A tyrosine on the target's last helix lay under the end of the binder's long helix, surrounded by leucine, methionine and glutamate side chains. The target was an SDR family NAD(P)-dependent oxidoreductase from Neobacillus drentensis, possibly one domain of it, and the binder was a 67-residue miniprotein. All structures and binding changes here came from a computational model, and none was measured.

Target sequence: MAAKGFPGDVSSVESLQTAIIAVIKTYGKIDVLLYNAAAGRPSKPTSLSVDQLVEDFKISVAGALTSVKEVIPFMENGTILLTGGGLALQPYADYASLAIGKAGIRNLAFSLHQELSPKGIYVGTLTIKGFVQEGTYFSPENIANTFYSMYENQNETEIMFEER

Starting binder: MTDEQREELEKQAKLLRKAMAKLAKMLAEELDIPVAVSVSPDGGRVPIIVVNNGEEGESFDDVFADV

Predicted starting complex, target first:
């Protein structure tokens, strides 16, 4: 099995478009988009600069929209998976910018599902309600397996990934 | 600013990249299809769009090790 990297900057519409165009030129189609990028240095809301919030949002949310818009003309019954986080639902003040991004990506996932489901494109988001940690329920392996189940089942827009 | 919180966020980003790499590998092994992955490396904004299932190209593990 082989792979190919196409460098780009998710905060730059032109850079991201260029990278995705190169993928399509190489492979002719895209069946699955996994959008995992997020940003937000720790900062309480009133200590967070407006410019930094905007820059973080370009990475956490706007880049996903750019990516979706570029790939959907080349998807036939394709899949879009978006990494979410519990900060969308239970924010901590110390992570204000990241939490805004997670709320944004969650909302975007539901909007995209409504628009794209009739076109045969599954949109799903995994709301990870905990810190990722090797050897625990929140291991990278368990997260990957849950995303894979979402790809196979394609019946829920949002899966809550939480330890019961 | 809290250095411990920054270090934890960087660790989280790295572990999520591992999850994305594993997911992309699973998809490629079962499906003979291209997969696009957007990955934000620690401290950077360069997405890695990994497309699986080419016979020509770099090793999958090598591409993800560089992010």
């Amino acid at each position: 099995m082989a792979a190919k990297g196409f460098p780009g900057d998710v905060s730059s519409v032109e850079s991201l478009q260029t990278a995705i165009i190169a993928v399509i030129k190489t492979y002719g189609k895209i069946d699955v988009l996994l959008y995992n990028a997020a940003a937000g240095r720790p900062s309480k809301p009133t200590s967070l600069s407006v410019d930094q919030l905007v820059e973080d949002f370009k990475i956490s949310v706007a880049g996903a929209l750019t990516s979706v818009k570029e790939v959907i003309p080349f998807m036939e019954n394709g899949t879009i998976l978006l990494t979410g986080g519990g900060l969308a639902l239970q924010p901590y003040a110390d992570y204000a910018s990241l939490a805004i991004g997670k709320a944004g990506i969650r909302n975007l996932a539901f909007s995209l599902h409504q628009e794209l489901s009739p076109k045969g494109i599954y949109v799903g988001t995994l709301t990870i309600k905990g810190f990722v940690q090797e050897g625990t329920y929140f291991s990278p392996e368990n997260i990957a397996n849950t995303f894979y189940s979402m790809y196979e089942n394609q019946n829920e827009t949002e899966i809550m990934f939480e330890e019961r | 600013m809290t250095d411990e919180q920054r270090e934890e966020l960087e660790k989280q980003a790295k572990l999520l990249r591992k999850a994305m790499a594993k997911l992309a590998k699973m998809l490629a092994e079962e499906l003979d299809i291209p997969v696009a992955v957007s990955v934000s490396p620690d401290g950077g904004r360069v997405p890695i769009i990994v497309v699986n299932n080419g016979e020509e190209g770099e090793s999958f593990d090598d591409v993800f090790a560089d992010v």

That tyrosine was the target's Tyr148. The binder's first helix ran past the target's Pro42, Val132 and Pro140 to reach Phe147, Tyr148 and Tyr151, while its first strand paired with the target's strand at Val32 and Leu34. Each candidate was made from the running best, initially the starting binder, and compared with it.

After Met20Thr + Lys25Tyr + Val51Trp, the binder was predicted to bind more loosely. Its Met20 had rested on the target's Asn36 and Phe147; the shorter threonine hydrogen-bonded to Asn36 and touched Leu34 but left Phe147. The binder's Tyr25 stayed on the target's Met1, and Trp51 leaned on the target's Ala3. The binder's Leu23 and Val35 both lost the target's Leu34. Thinner hydrophobic packing may have been the cost, though no single mutation could be blamed.

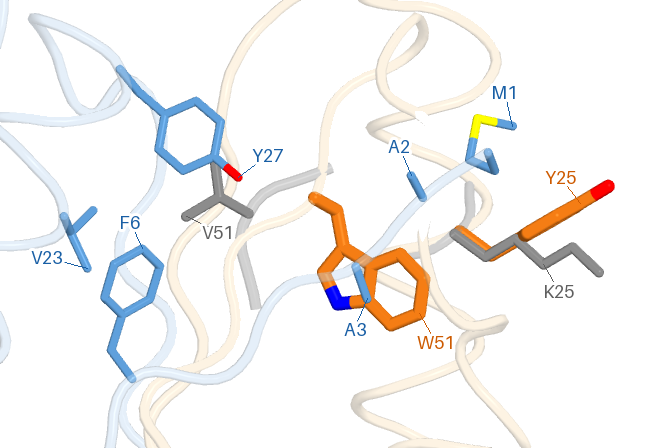
Val51Trp and Lys25Tyr near the target's Met1, Ala2, Ala3 and Tyr27, with old side chains gray, new ones orange and target residues blue. Here and below, any dashes link polar atoms that lie close in one sampled model; the description keeps to bonds found in a majority of the models.

The Leu23Ile + Ser38Asp + Glu55Tyr candidate also bound worse in the model, and its pose shifted. The binder's Leu23 had sat among the target's Leu34, Ala144, Phe147 and Tyr148; isoleucine, which branches closer to the backbone, missed Leu34. Asp38 gave up the backbone hydrogen bonds that serine had made to the target's Leu34 and Asn36, and Tyr55 found no stable partner. Either the poorer pocket fit or the lost strand pairing could have been responsible.

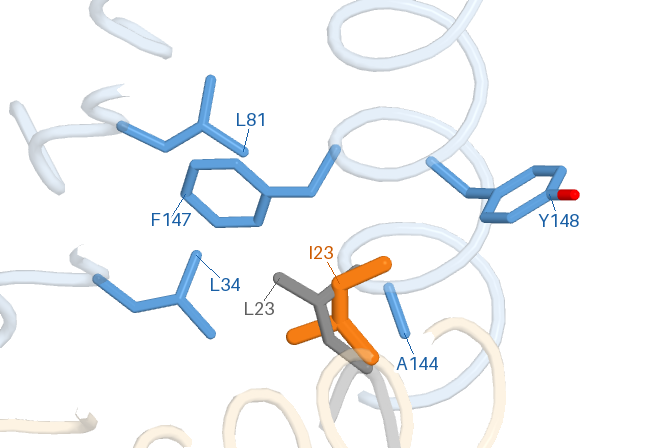
Leu23Ile with the target's Leu34, Ala144, Phe147 and Tyr148.

With Gln12Ile, predicted binding ranked alongside the running best. Isoleucine still lay against the target's Phe131 and Val132 but could not repeat glutamine's hydrogen bond to the Val132 backbone. The pose moved, trading some first-strand contacts for others. The hydrogen bond therefore seemed dispensable, and the mutation was not kept.

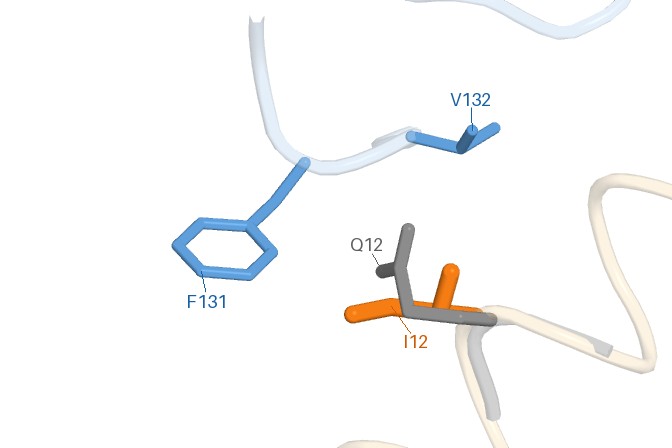
Gln12Ile beside the target's Phe131 and Val132.

For Arg17Asp + Lys25Arg + Val51Ser, computed affinity roughly matched the running best. Asp17 hydrogen-bonded to the target's Asn36, which arginine had only grazed. Arg25 lay on the target's Met1 as lysine had, and Ser51 touched the target's Tyr27. These additions brought no net benefit, a reminder that a new hydrogen bond often just replaces one to water.

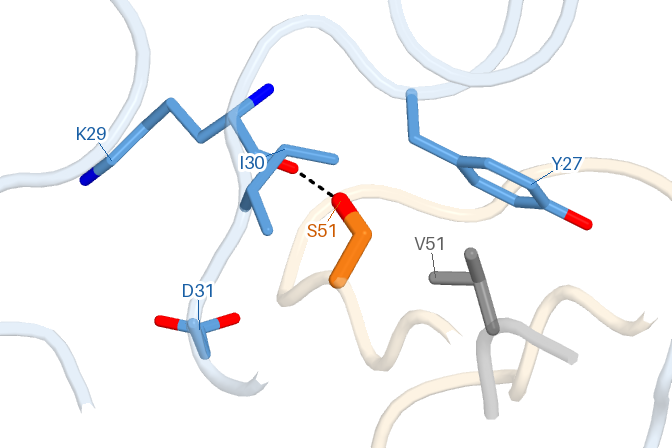
Val51Ser near the target's Tyr27, Lys29 and Ile30, with the old binder laid onto the new pose.

The binder bearing Met20Gln was expected to engage the target about as tightly as the running best. Glutamine kept the target's Asn36, left Phe147 and hydrogen-bonded to Thr83, while the pose shifted. This pocket has both polar and aromatic walls, so one kind of contact may have paid for the other. Losing Phe147 at this position was evidently not enough to lower the prediction.

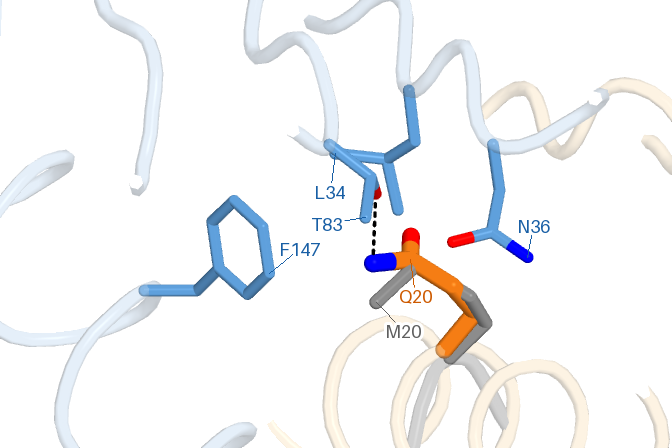
Met20Gln among the target's Leu34, Asn36, Thr83 and Phe147.

When introduced alone, Ala36Arg impaired predicted binding. The binder's Ala36 had nestled against the target's Ile30 while its backbone paired with Val32 and Leu34. Arginine lost all of this and instead met the target's Tyr27, with a hydrogen bond, in a shifted pose. The binder's Leu31 also came off the target's Tyr151. A long, charged side chain probably could not fit where the strands met.

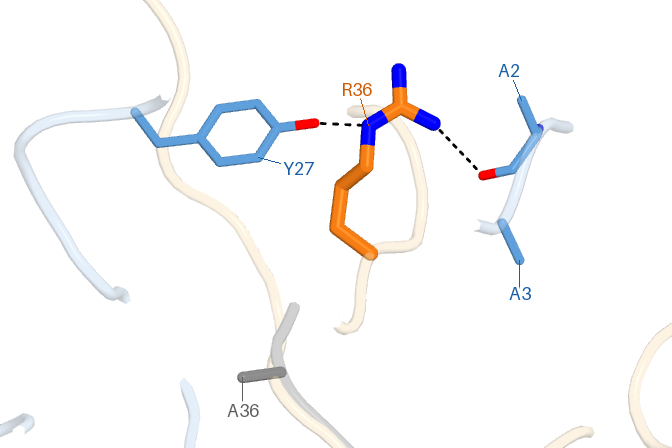
Ala36Arg near the target's Ala2, Ala3 and Tyr27, with the old binder laid onto the new pose.

After Glu30Asp + Val37Ile + Gly54Leu, the binder likely bound as before. The shorter Asp30 still hydrogen-bonded to the target's Tyr148. Ile37 met the target's Leu34 through a backbone hydrogen bond, where valine had packed against it, and Leu54 made no lasting contact. The first two mutations were conservative, which may explain the unchanged prediction.

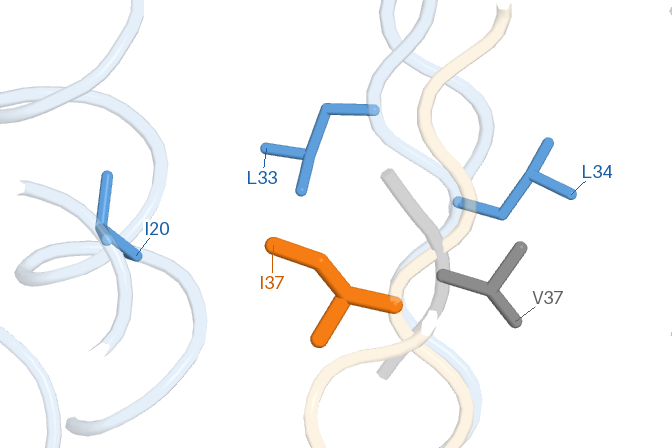
Val37Ile with the target's Ile20, Leu33 and Leu34.

The prediction for Leu27Phe + Ile33Lys + Val46Glu was likewise about even. Phe27 kept leucine's contacts with the target's Tyr148 and Tyr151 and exchanged Leu34 for Val32. Lys33 lay against the target's Asp31 without forming a salt bridge, and Glu46 made a backbone hydrogen bond to the target's Gly8. The tyrosine patch appeared to accept an aromatic ring, but the set offered no advantage.

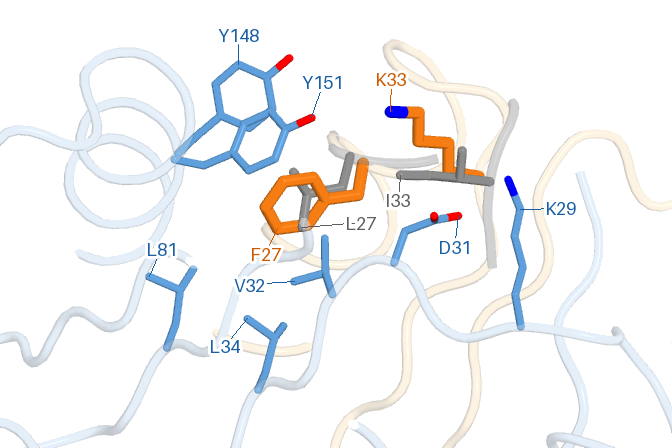
Leu27Phe and Ile33Lys with the target's Asp31, Val32, Tyr148 and Tyr151.

With Leu15Met + Ala28Met + Glu30Gln, the binder again ranked level with the running best in predicted binding. Met15 held the target's Val132 but let go of Glu134 and Pro140, and Met28 stayed on the target's Met1. Gln30 rested against the target's Tyr148 without glutamate's hydrogen bond, suggesting that this bond contributed little.

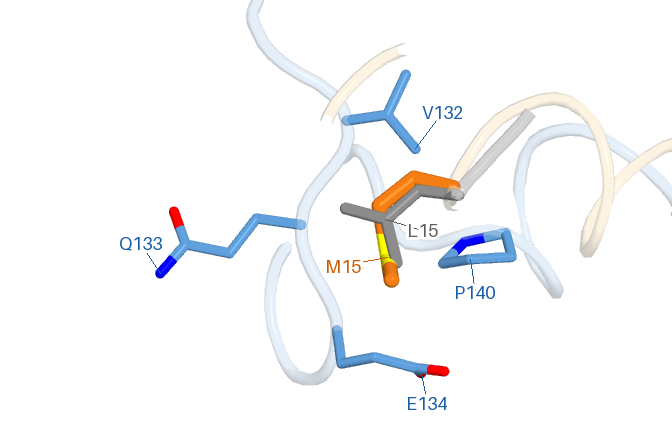
Leu15Met beside the target's Val132, Glu134 and Pro140.

For Met20Trp + Val35Pro + Ser38Ile, modelled affinity fell far below the running best. Trp20 looked well placed, touching the target's Leu34 and Phe147 and hydrogen-bonding to Asn36 and Thr83. But the pose shifted, and the binder's first strand left its partner: Pro35 moved from the target's Val32 and Leu34 to Ala3 and Lys4, and Ile38 from Leu34 and Asn36 to Gly8 and Ala19. Proline suits strands poorly, and broken pairing was a plausible cause, although crowding by tryptophan could not be excluded.

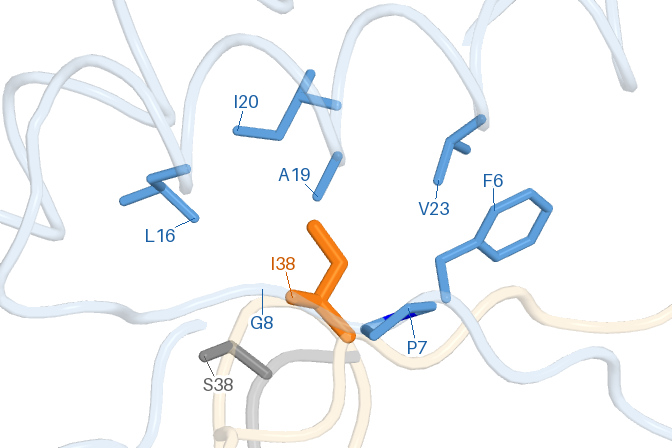
Ser38Ile near the target's Phe6, Gly8 and Ala19, with the old binder laid onto the new pose.

The binder bearing Leu23Gln + Val46Ile + Glu55Asp was predicted to hold the target less tightly. Gln23 remained among the target's Leu34, Ala144 and Phe147 but lost Tyr148. Ile46 touched the target's Gly5, and Asp55 stayed peripheral. Burying an amide in a hydrophobic pocket is usually costly, making position 23 the likeliest culprit, though both candidates that replaced Leu23 also changed Glu55.

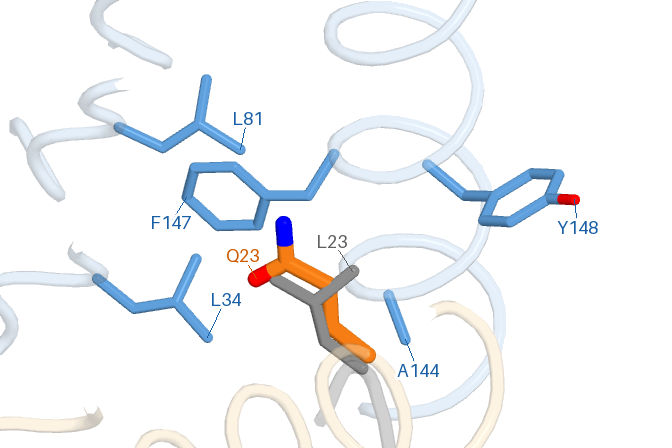
Leu23Gln among the target's Leu34, Ala144, Phe147 and Tyr148.

Introduced together, Leu9Trp + Leu15Ile + Ala19Glu sharply impaired computed binding. Trp9 left the target's Pro42 and Tyr95 for Leu98 and Phe131, and Ile15 lost the target's Val132. The binder's Ala19 had fitted against the target's Pro140 and Ile143; glutamate lost Ile143 and lay beside the like-charged Glu141. The pose shifted, and the binder's Gln5 came off the target's Pro42. Added bulk and charge repulsion may both have unseated the helix.

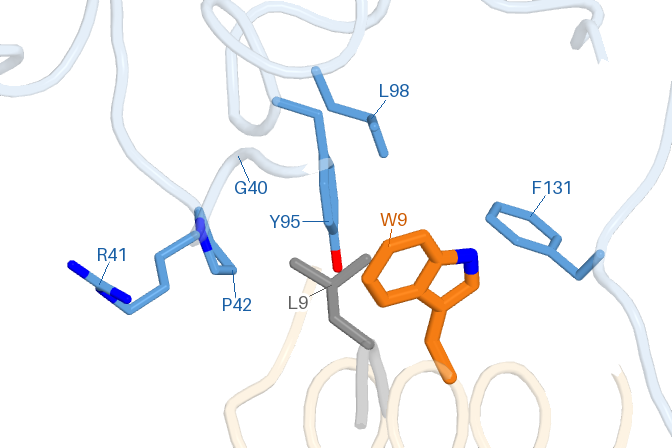
Leu9Trp with the target's Pro42, Tyr95, Leu98 and Phe131.

After Glu30Lys + Leu31Phe + Pro47Phe, the binder was predicted to bind tighter, and it became the running best. Lys30 gave up the hydrogen bond to the target's Tyr148, but Phe31 covered both Tyr148 and Tyr151, where leucine had reached only Tyr151. On the binder's second strand, Phe47 settled on the target's Pro7, which proline had merely brushed, and Ile48 gained the target's Ile20. Aromatic rings pack well on tyrosine and proline, so either phenylalanine may have helped, but neither was tested alone.

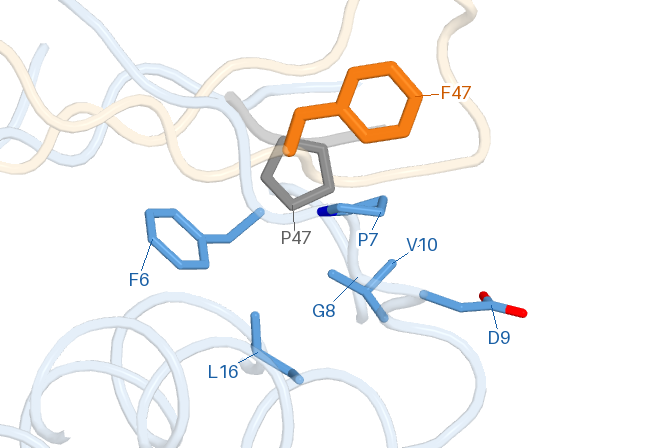
Pro47Phe beside the target's Phe6, Pro7, Gly8 and Val10.

The Phe60Ile candidate bound better still in the model and was carried forward. In the binder's second helix, Phe60 had contacted only the target's Met1, by packing and a backbone hydrogen bond. Isoleucine lost that bond but lay along Met1, Ala2 and Ala3. Elsewhere, the binder's Met20 gained the target's Leu34, and Ser40 hydrogen-bonded to the target's Ala38 backbone. The compact side chain probably let the target's N-terminus sit more snugly.

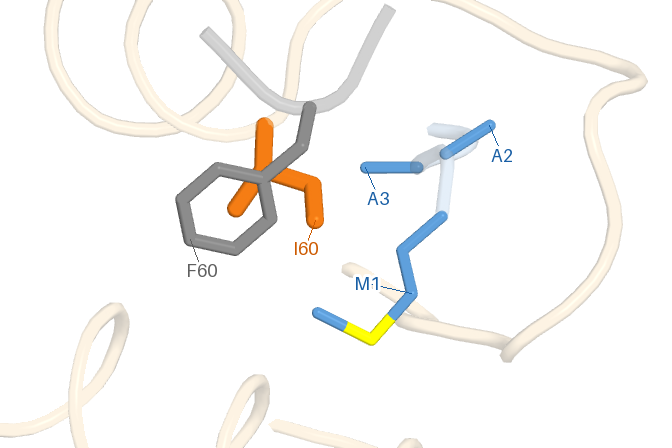
Phe60Ile against the target's Met1, Ala2 and Ala3.

With Ile49Leu, predicted binding ranked far below the running best. Both side chains only skimmed the target's Lys4 and Gly5, so direct contacts did not explain the drop. The binder's Ser40 and Asn52 lost hydrogen bonds to the target's Ala38 and Ala2 backbone. Beta-branched isoleucine favors strands more than leucine does, and it may have been supporting the binder's own structure.

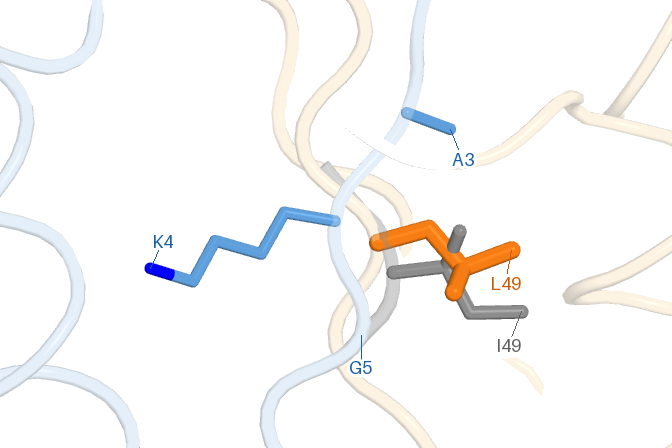
Ile49Leu near the target's Ala3, Lys4 and Gly5.

For Val51Pro, computed affinity also decreased steeply. Neither side chain had much contact with the target, yet the binder's neighboring Val50 lost the target's Phe6, and Asn52 lost a hydrogen bond to the target's Ala2 backbone. Serine had been tolerated here in an earlier candidate, so proline's rigid ring and missing amide hydrogen had probably distorted the strand.

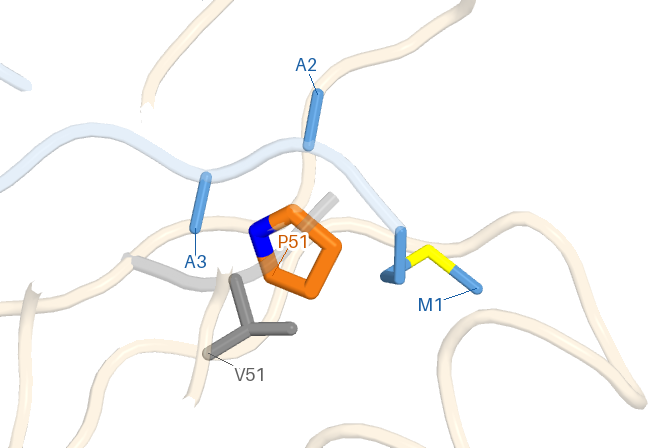
Val51Pro near the target's Met1, Ala2 and Ala3.

The binder bearing Asp42Asn + Val46Ile + Asn52Asp was expected to engage the target more tightly, and it became the running best. Asn42, like aspartate, had no stable target contact. Ile46 moved to the target's Gly5, giving up valine's contacts with Gly8 and Val10. Asp52 kept its backbone pairing with the target's Ala2 and its contact with Tyr27, though not asparagine's extra hydrogen bond. The binder's Glu56 gained a salt bridge to the target's Lys4, a possible source of the improvement. Val46Ile had also appeared in a weaker candidate, and no mutation could be credited alone.

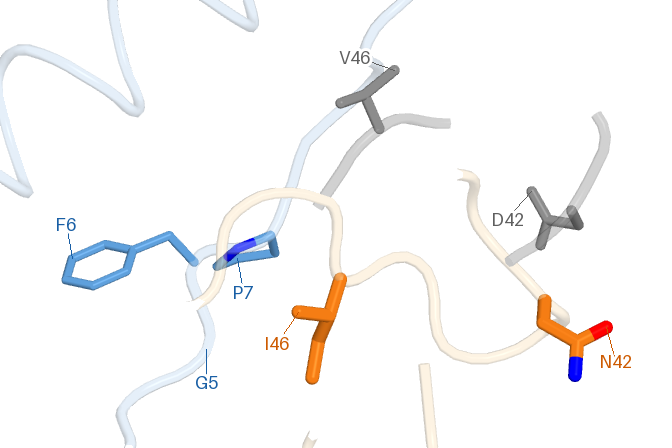
Val46Ile and Asp42Asn, with the target's Gly5, Phe6 and Pro7 drawn and the old binder laid onto the new pose.

The best design overall thus carried Glu30Lys + Leu31Phe + Asp42Asn + Val46Ile + Pro47Phe + Asn52Asp + Phe60Ile. It was predicted to bind far better than the starting binder, with a confidently modelled interface.

Final binder: MTDEQREELEKQAKLLRKAMAKLAKMLAEKFDIPVAVSVSPNGGRIFIIVVDNGEEGESIDDVFADV

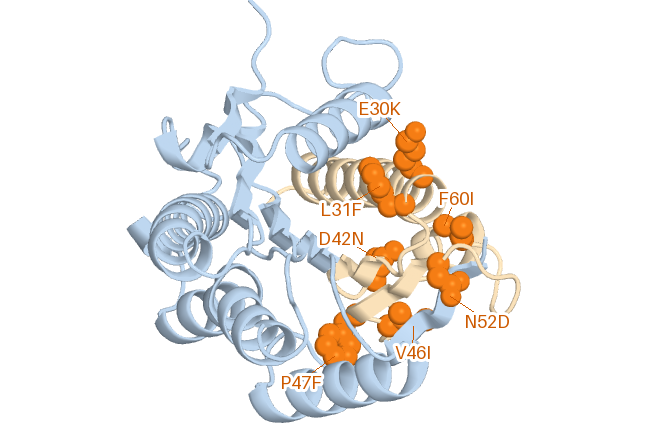
The final complex, with the target pale blue, the binder pale orange and side chains that differ from the start as orange spheres.

For this target, the predictions favored a hydrophobic helix face backed by two paired strands. On the binder's helix, that meant leucine at 23 in the pocket formed by the target's Leu34, Ala144, Phe147 and Tyr148, and leucine or phenylalanine at 27 and phenylalanine at 31 over the target's Tyr148 and Tyr151. The best design kept Leu9 on the target's Pro42 and Tyr95, and the small Ala19 against the target's Pro140. Binder positions 12, 20 and 30 were more forgiving.

The predictions also favored keeping the binder's small Ala36 and Ser38 paired with the target's strand around Leu34, and a second strand along the target's N-terminus, with phenylalanine at 47, isoleucine at 49 and valine at 50, flanked by isoleucine at 60. They argued against arginine at 36, leucine at 49 and proline at 51. Less certainly, since these came in combinations, they disfavored proline at 35, replacing Ser38 or Leu23, tryptophan at 9 and an acidic side chain at 19 beside the target's Glu141.